Engineer: The target is an acyl-CoA thioesterase from Serratia: MYTKQYDVINEHLDFQGVVDGLYFPFYMEWCRHSYLKEVVGIDIELEFRKGFIYTMTNMSISYKKSLYANDRLTVSCDLSRKEGKFKFIFHERIFVMDKICAEAYVTAVCLKEGRPIIPDPINKLLEVRCQSR

The starting design is an 88-residue minibinder: SQYDRARAVVRRLAAEHGDGPLVVDVLLRPADPSRPGPGQFTSGRTALRANFPSAREALRLVSSVERVAPKRGLRAELAVRPARPSER

Folding the sequences together gives this model.
């Protein structure tokens, strides 16, 4: 399981010391971008300069427990499956002290000249994961 | 405001159906379409479907979007409904 740890950023807290729920997707995004670079071999900023645009079209997120000031977050990210010809789905979770706080399925696409494609590293990784299961 | 209306829907659903799971659908896009948004919200529209075990947590998300979306250069549209069985 690929994971990254983050400390709660004070600027993300509301007046009660609870992390604003709209920031959960950003913590997940940080982990997802790190996963793409370290596991999949995709640096999306470099890919953008080459004309490949990685974008999130949908996120389904379940909020299970609040995040608080001083929490140490463990965020996980896996490439879960392909959907149709061009969509790829990430599965992400946020934990604090091994307790699940949030879970999400993130739908992404890669666009080249406005047309959806499936990047070879994504497709190859999904083939390996299907064989290993 | 749309946020006041969304919170009213959350409270109504909790009063009518008990404090069961709720979905808040949030459609996010750059507030200025000629400029990129933050992170993977840089272009186009992103549908965020947020599931909550209770009305209290759903109210917090609505208020979070109200506070945070403009700070991040995002425009939001919200709809609130009961969770479907498949979403629990």
């Amino acid at each position: 399981m690929y994971t990254k740890q983050y400390d709660v950023i004070n600027e993300h807290l509301d007046f009660q010391g609870v992390v604003d729920g709209l920031y959960f997707p950003f913590y997940m995004e940080w982990c997802r971008h790190s996963y793409l670079k370290e596991v999949v071999g995709i640096d999306i900023e470099l890919e953008f300069r080459k004309g490949f645009i990685y974008t999130m079209t949908n996120m389904s997120i379940s909020y299970k427990k609040s995040l608080y000031a001083n929490d140490r977050l463990t965020v996980s990210c896996d490439l879960s499956r392909k959907e149709g010809k061009f969509k790829f789905i990430f599965h992400e979770r946020i934990f604090v002290m091994d307790k699940i706080c949030a879970e999400a399925y993130v739908t992404a696409v890669c666009l080249k000249e406005g047309r959806p494609i499936i990047p070879d590293p994504i497709n190859k990784l999904l083939e390996v994961r299907c064989q290993s299961r | 405001s749309q946020y006041d209306r969304a919170r009213a829907v959350v409270r109504r659903l909790a009063a009518e159906h008990g404090d069961g799971p709720l979905v808040v659908d949030v459609l996010l896009r750059p507030a200025d379409p000629s400029r990129p948004g933050p992170g993977q919200f840089t272009s186009g529209r992103t549908a965020l479907r947020a599931n909550f075990p209770s009305a209290r947590e759903a109210l917090r998300l609505v208020s979070s979007v109200e506070r945070v979306a403009p700070k991040r250069g995002l425009r939001a549209e919200l709809a609130v409904r009961p969770a479907r069985p498949s979403e629990r």

Where do they meet?

Analyst: The binder's second strand pairs with the target strand running from Thr57 to Tyr63. Its second helix lies against target Asp20 to Tyr23, and a binder loop reaches target Phe26, Glu29 and Met56. These structures are modeled, and every verdict on binding is a prediction drawn from them, with nothing measured.

Engineer: My colleague thinks a binder with proline in place of Arg67 binds more poorly than its parent, the best design so far. Is that true?

Analyst: Yes, predicted binding is far weaker. This helix position loses its salt bridge to target Asp20, and binder Ser64 loses its hydrogen bond to target Gly21. Proline probably also distorts the helix.

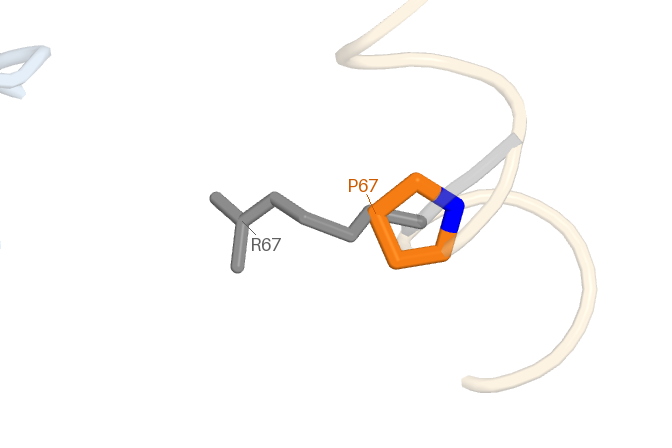
Proline in place of Arg67, with the old binder laid onto the new pose; old side chains are gray, new ones orange and target residues blue, though none is near enough to draw here. Throughout, dashed lines are the polar contacts of just the one model drawn; the description keeps to bonds found in a majority of the models.

Engineer: Evaluate arginine in place of both Gln40 and Thr46.

Analyst: Predicted affinity decreases. In the loop, Arg40 forms a salt bridge with target Glu29 but gives up glutamine's hydrogen bonds and packing around target Glu29, Arg32, His33 and Met56. On the strand, Arg46 loses threonine's hydrogen bond to the target's Met56 backbone. Either substitution could be responsible.

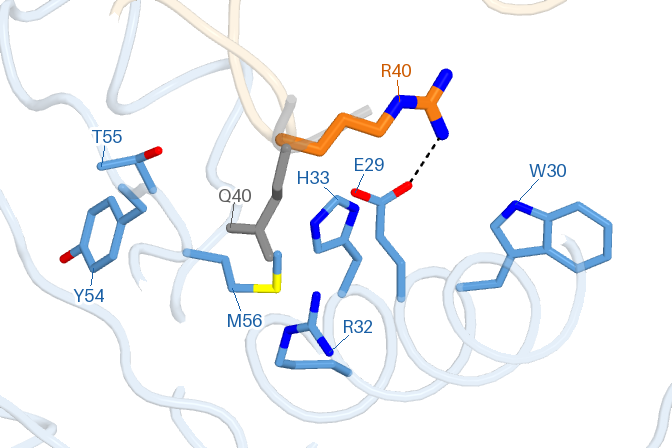
Arginine in place of Gln40, near target Glu29, Arg32, His33 and Met56.

Engineer: What happens with threonine in place of Arg49 and leucine in place of Pro82?

Analyst: Predicted binding goes up, and this variant becomes the parent. Thr49 keeps the backbone bonds to target Met59 and Ile61, while position 82, on the third strand, still has no steady target contact. Hydrogen bonds to target Thr55 and Asn58 appear elsewhere. Both new residues suit strands, which may help, but neither can be credited alone.

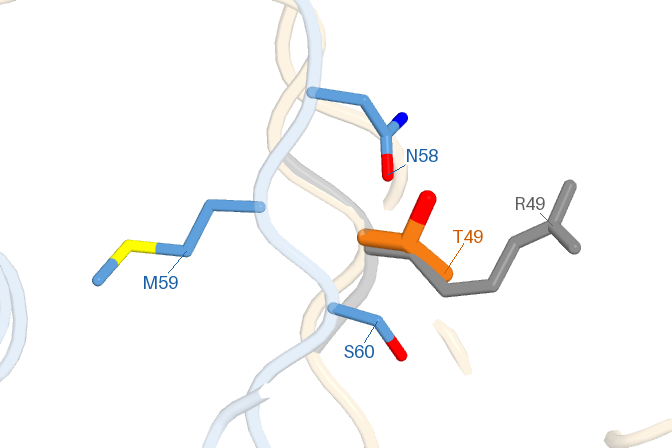
Threonine in place of Arg49, beside target Asn58, Met59 and Ser60.

Engineer: Is phenylalanine in place of Leu61 predicted to strengthen or weaken binding?

Analyst: It is predicted to strengthen it, and the substitution carries forward. This helix position rests against target Gly21 and Tyr63 before and after, so the larger aromatic ring plausibly fills the same space better.

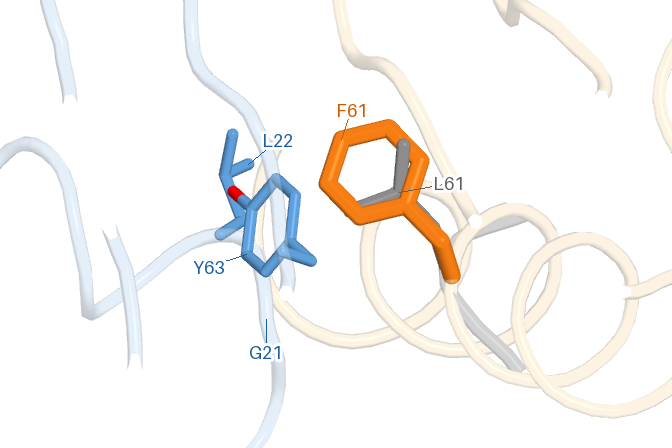
Phenylalanine in place of Leu61, with target Gly21, Leu22 and Tyr63.

Engineer: My colleague expects poorer binding with tyrosine in place of Phe52 and arginine in place of Glu57. Do you agree?

Analyst: No, predicted binding is comparable, so the parent stays. Either ring at strand position 52 lies against target Tyr63. Arg57, on the helix, adds a hydrogen bond to the target's Lys64 backbone, without evident net benefit.

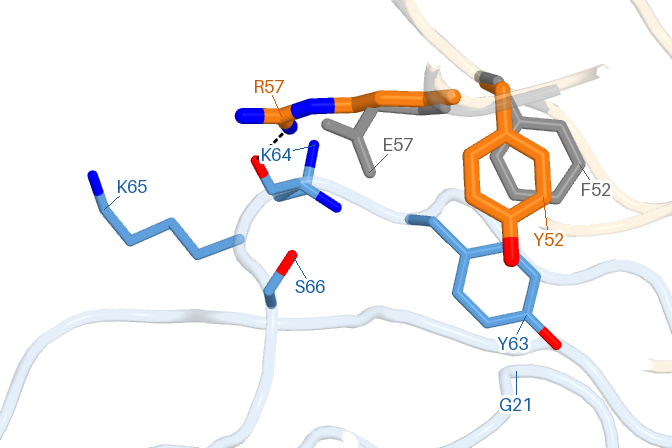
Arginine in place of Glu57 and tyrosine in place of Phe52, near target Tyr63, Lys64 and Ser66.

Engineer: Assess isoleucine in place of Thr49 with tyrosine in place of Arg72.

Analyst: There is no discernible effect on predicted affinity, and neither is kept. Ile49 preserves the strand pairing. On the helix, Tyr72 retains contact with target Phe26 and adds packing and a hydrogen bond with target Tyr23, so extra contacts need not mean a better design.

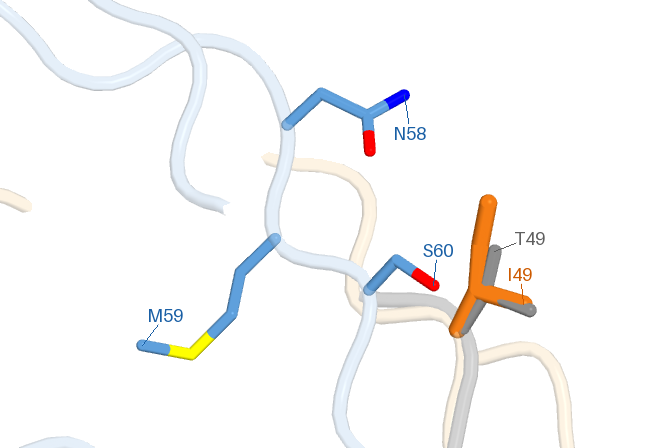
Isoleucine in place of Thr49, beside target Asn58, Met59 and Ser60.

Engineer: What happens with histidine in place of Ala47, arginine in place of Thr49 and leucine in place of Phe52?

Analyst: Binding is predicted to rise, making this the parent. The strand keeps its backbone pairing, Arg49 now leans on target Ser60, and Leu52 maintains contact with target Tyr63. The binder loop also gains packing against target Pro25 and Phe48. The gain belongs to the set, so it doesn't show that restoring arginine helps by itself.

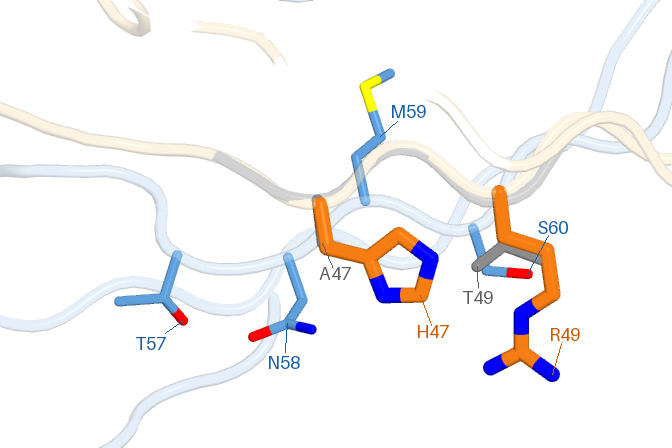
Arginine in place of Thr49 and histidine in place of Ala47, along target Thr57 to Ser60.

Engineer: Should valine in place of Arg67 strengthen or weaken binding?

Analyst: It is predicted to weaken it. In this parent, Arg67 forms salt bridges with target Asp14 and Asp20, whereas valine makes no lasting contact. Together with the proline variant, this suggests that the long, positive side chain itself matters.

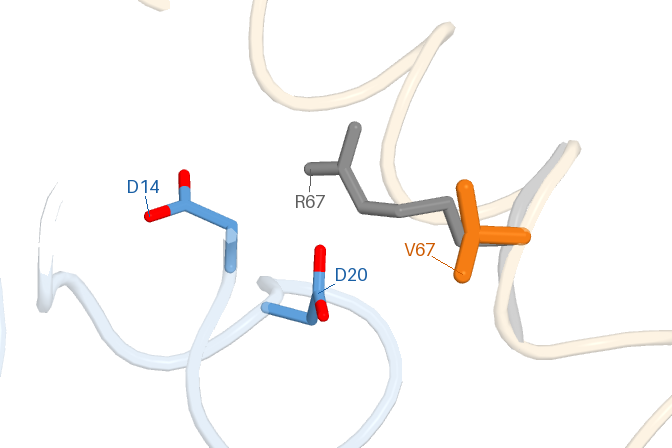
Valine in place of Arg67, with target Asp14 and Asp20.

Engineer: Take leucine in place of Gln40, arginine in place of His47 and histidine in place of Asn51. Is binding poorer, as my colleague suspects?

Analyst: No, it is predicted to be comparable, and the parent stands. Leu40 loses hydrogen bonds to target Pro25 and Arg32 but keeps the packing against target Pro25, Glu29 and Met56, so fit may matter more than polarity there. Both strand substitutions preserve the pairing, and His51 adds a hydrogen bond to target Ser60.

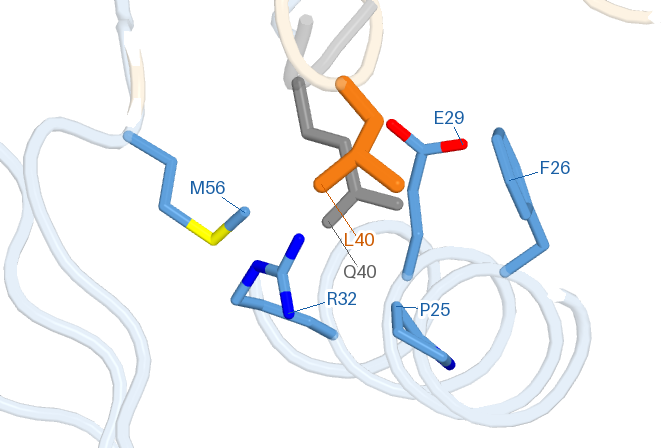
Leucine in place of Gln40, among target Pro25, Glu29, Arg32 and Met56.

Engineer: Evaluate isoleucine in place of Leu48, threonine in place of Phe61 and methionine in place of Arg72.

Analyst: Predicted affinity drops sharply. Ile48 only grazes target Met59, where leucine sits snugly, and Thr61 loses the ring's contacts with target Gly21 and Tyr63. Met72 gains contact with target Leu22 and Tyr23, but the lost packing probably outweighs that.

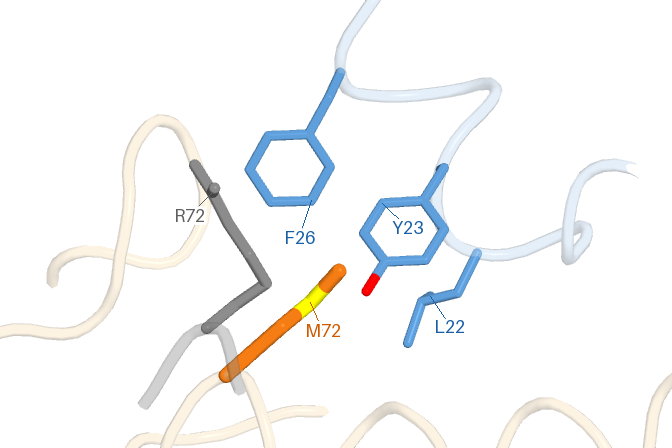
Methionine in place of Arg72, with target Leu22, Tyr23 and Phe26.

Engineer: What happens with tyrosine in place of Ala50?

Analyst: Predicted binding goes down. On the strand, alanine tucks against target Tyr63. Tyrosine instead reaches target Gly21, Pro25 and Ile61, while binder Phe61 loses touch with target Tyr63. The bulky ring seems to crowd its neighbors.

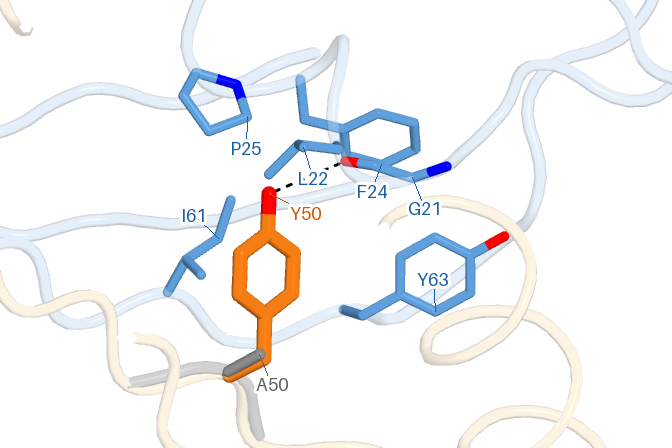
Tyrosine in place of Ala50, among target Gly21, Pro25, Ile61 and Tyr63.

Engineer: Do threonine in place of Asn51, phenylalanine in place of Leu52 and arginine in place of Glu77 strengthen or weaken binding?

Analyst: Neither; predicted binding stays about the same, and the parent remains. Thr51 keeps the backbone pairing, though it loses asparagine's side-chain bond to target Ile61 and contact with target Ser62. Phe52 meets target Tyr63 as leucine does, and position 77, on the third strand, stays out of the interface.

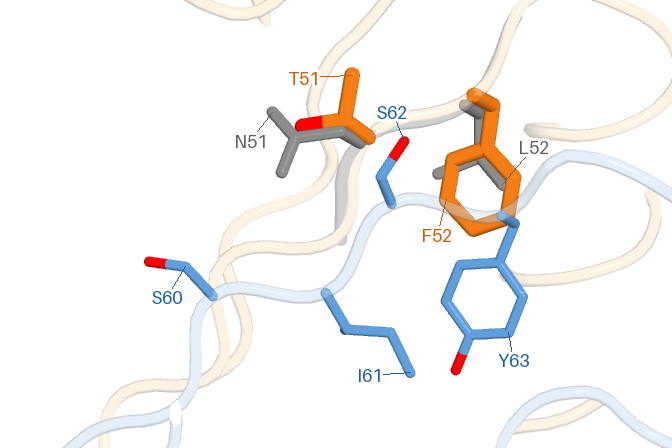
Threonine in place of Asn51 and phenylalanine in place of Leu52, along target Ser60 to Tyr63.

Engineer: My colleague expects poorer binding with histidine in place of Phe41, leucine in place of Arg45 and phenylalanine in place of Val68. What is your opinion?

Analyst: The prediction agrees, by a wide margin. In the loop, His41 loses phenylalanine's packing against target Pro25, Phe26 and Met56, although Leu45 gains contacts along the target strand. On the helix, Phe68 trades target Asp20 for Phe26. Losing the loop's hydrophobic anchor is a plausible cause, but it isn't isolated.

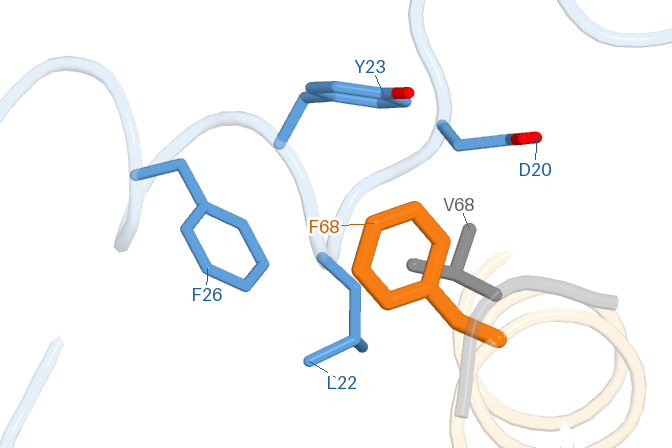
Phenylalanine in place of Val68, with target Asp20, Leu22, Tyr23 and Phe26.

Engineer: Assess serine in place of Gly44 with tyrosine in place of Ser64.

Analyst: Predicted affinity falls steeply. Ser64 hydrogen-bonds from the helix to the target backbone at Gly21 and Leu22. Tyrosine loses those bonds, probably because it is too long. Ser44 makes no steady contact, but replacing glycine could also strain the loop.

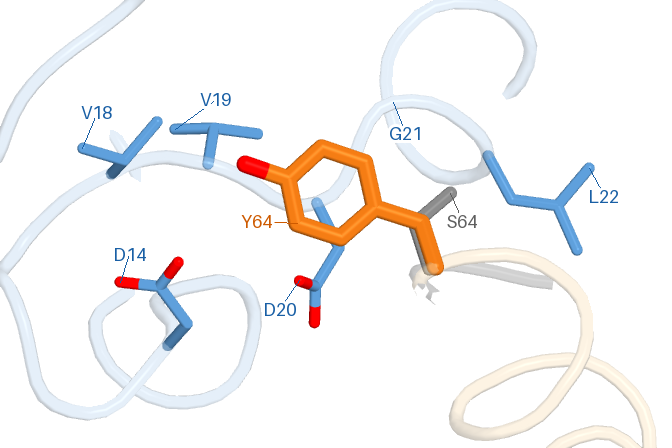
Tyrosine in place of Ser64, near target Asp20, Gly21 and Leu22.

Engineer: What happens with glutamine in place of Leu48 and leucine in place of Glu57?

Analyst: Binding is expected to go down a great deal. Gln48 still touches target Met59 and even hydrogen-bonds to target Tyr63, while binder position 57 only brushes target Ser66 either way. Those contacts don't explain the drop. Burying a polar amide may be costly, and the binder loop also loses contacts with target Arg32 and Phe48.

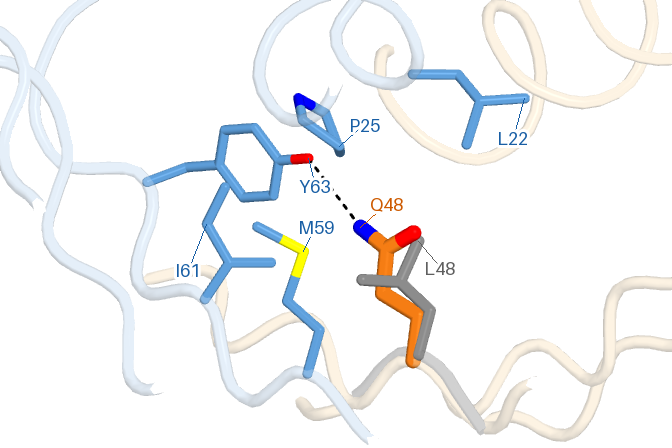
Glutamine in place of Leu48, among target Met59, Ile61 and Tyr63.

Engineer: Would serine in place of His47 and asparagine in place of Arg49 strengthen or weaken binding?

Analyst: Neither; predicted binding holds about level, so the parent stays. Both add hydrogen bonds to target Asn58, and arginine's contact with target Ser60 disappears. The backbone pairing persists, which probably explains the tolerance here.

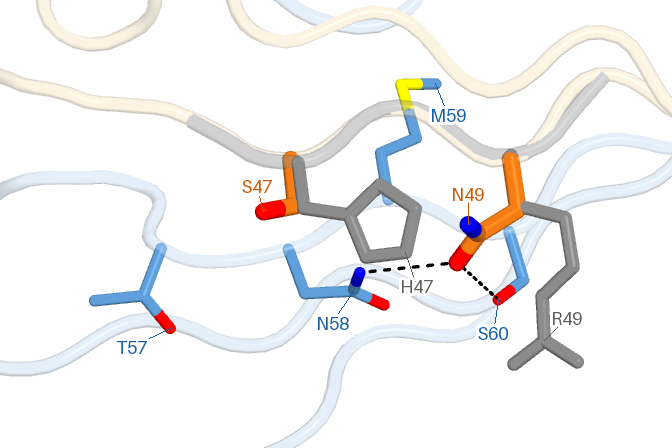
Asparagine in place of Arg49 and serine in place of His47, along target Thr57 to Ser60.

Engineer: Which design comes out best overall?

Analyst: The current parent, which is predicted to bind far better than the start. It has histidine in place of Ala47, leucine in place of Phe52, phenylalanine in place of Leu61 and leucine in place of Pro82, with Arg49 restored.

Its sequence is: SQYDRARAVVRRLAAEHGDGPLVVDVLLRPADPSRPGPGQFTSGRTHLRANLPSAREALRFVSSVERVAPKRGLRAELAVRLARPSER

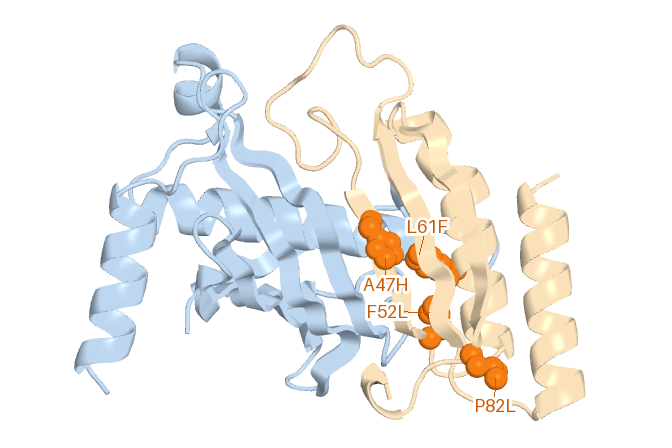
The final complex, with the target pale blue, the binder pale orange and side chains that differ from the start as orange spheres.

Engineer: What does this target want from a binder?

Analyst: The predictions favor a strand paired with target Thr57 to Tyr63. Binder positions 47, 49 and 51 bond through the backbone and accept varied side chains, while position 50 does better small and position 52 takes leucine or an aromatic ring.

On the helix, they favor Phe61 against target Gly21 and Tyr63, and Arg67 facing target Asp14 and Asp20. With less certainty, because the evidence comes from combined substitutions, they favor the binder's hydrophobic Phe41 and Leu48, small polar Ser64, compact Val68, and glutamine or leucine at position 40.

They disfavor removing the charge at binder position 67, adding bulk at 50 and probably 64, and, tentatively, putting polar residues at 41, 48 or 61. New hydrogen bonds seldom seem to make up for disturbed packing.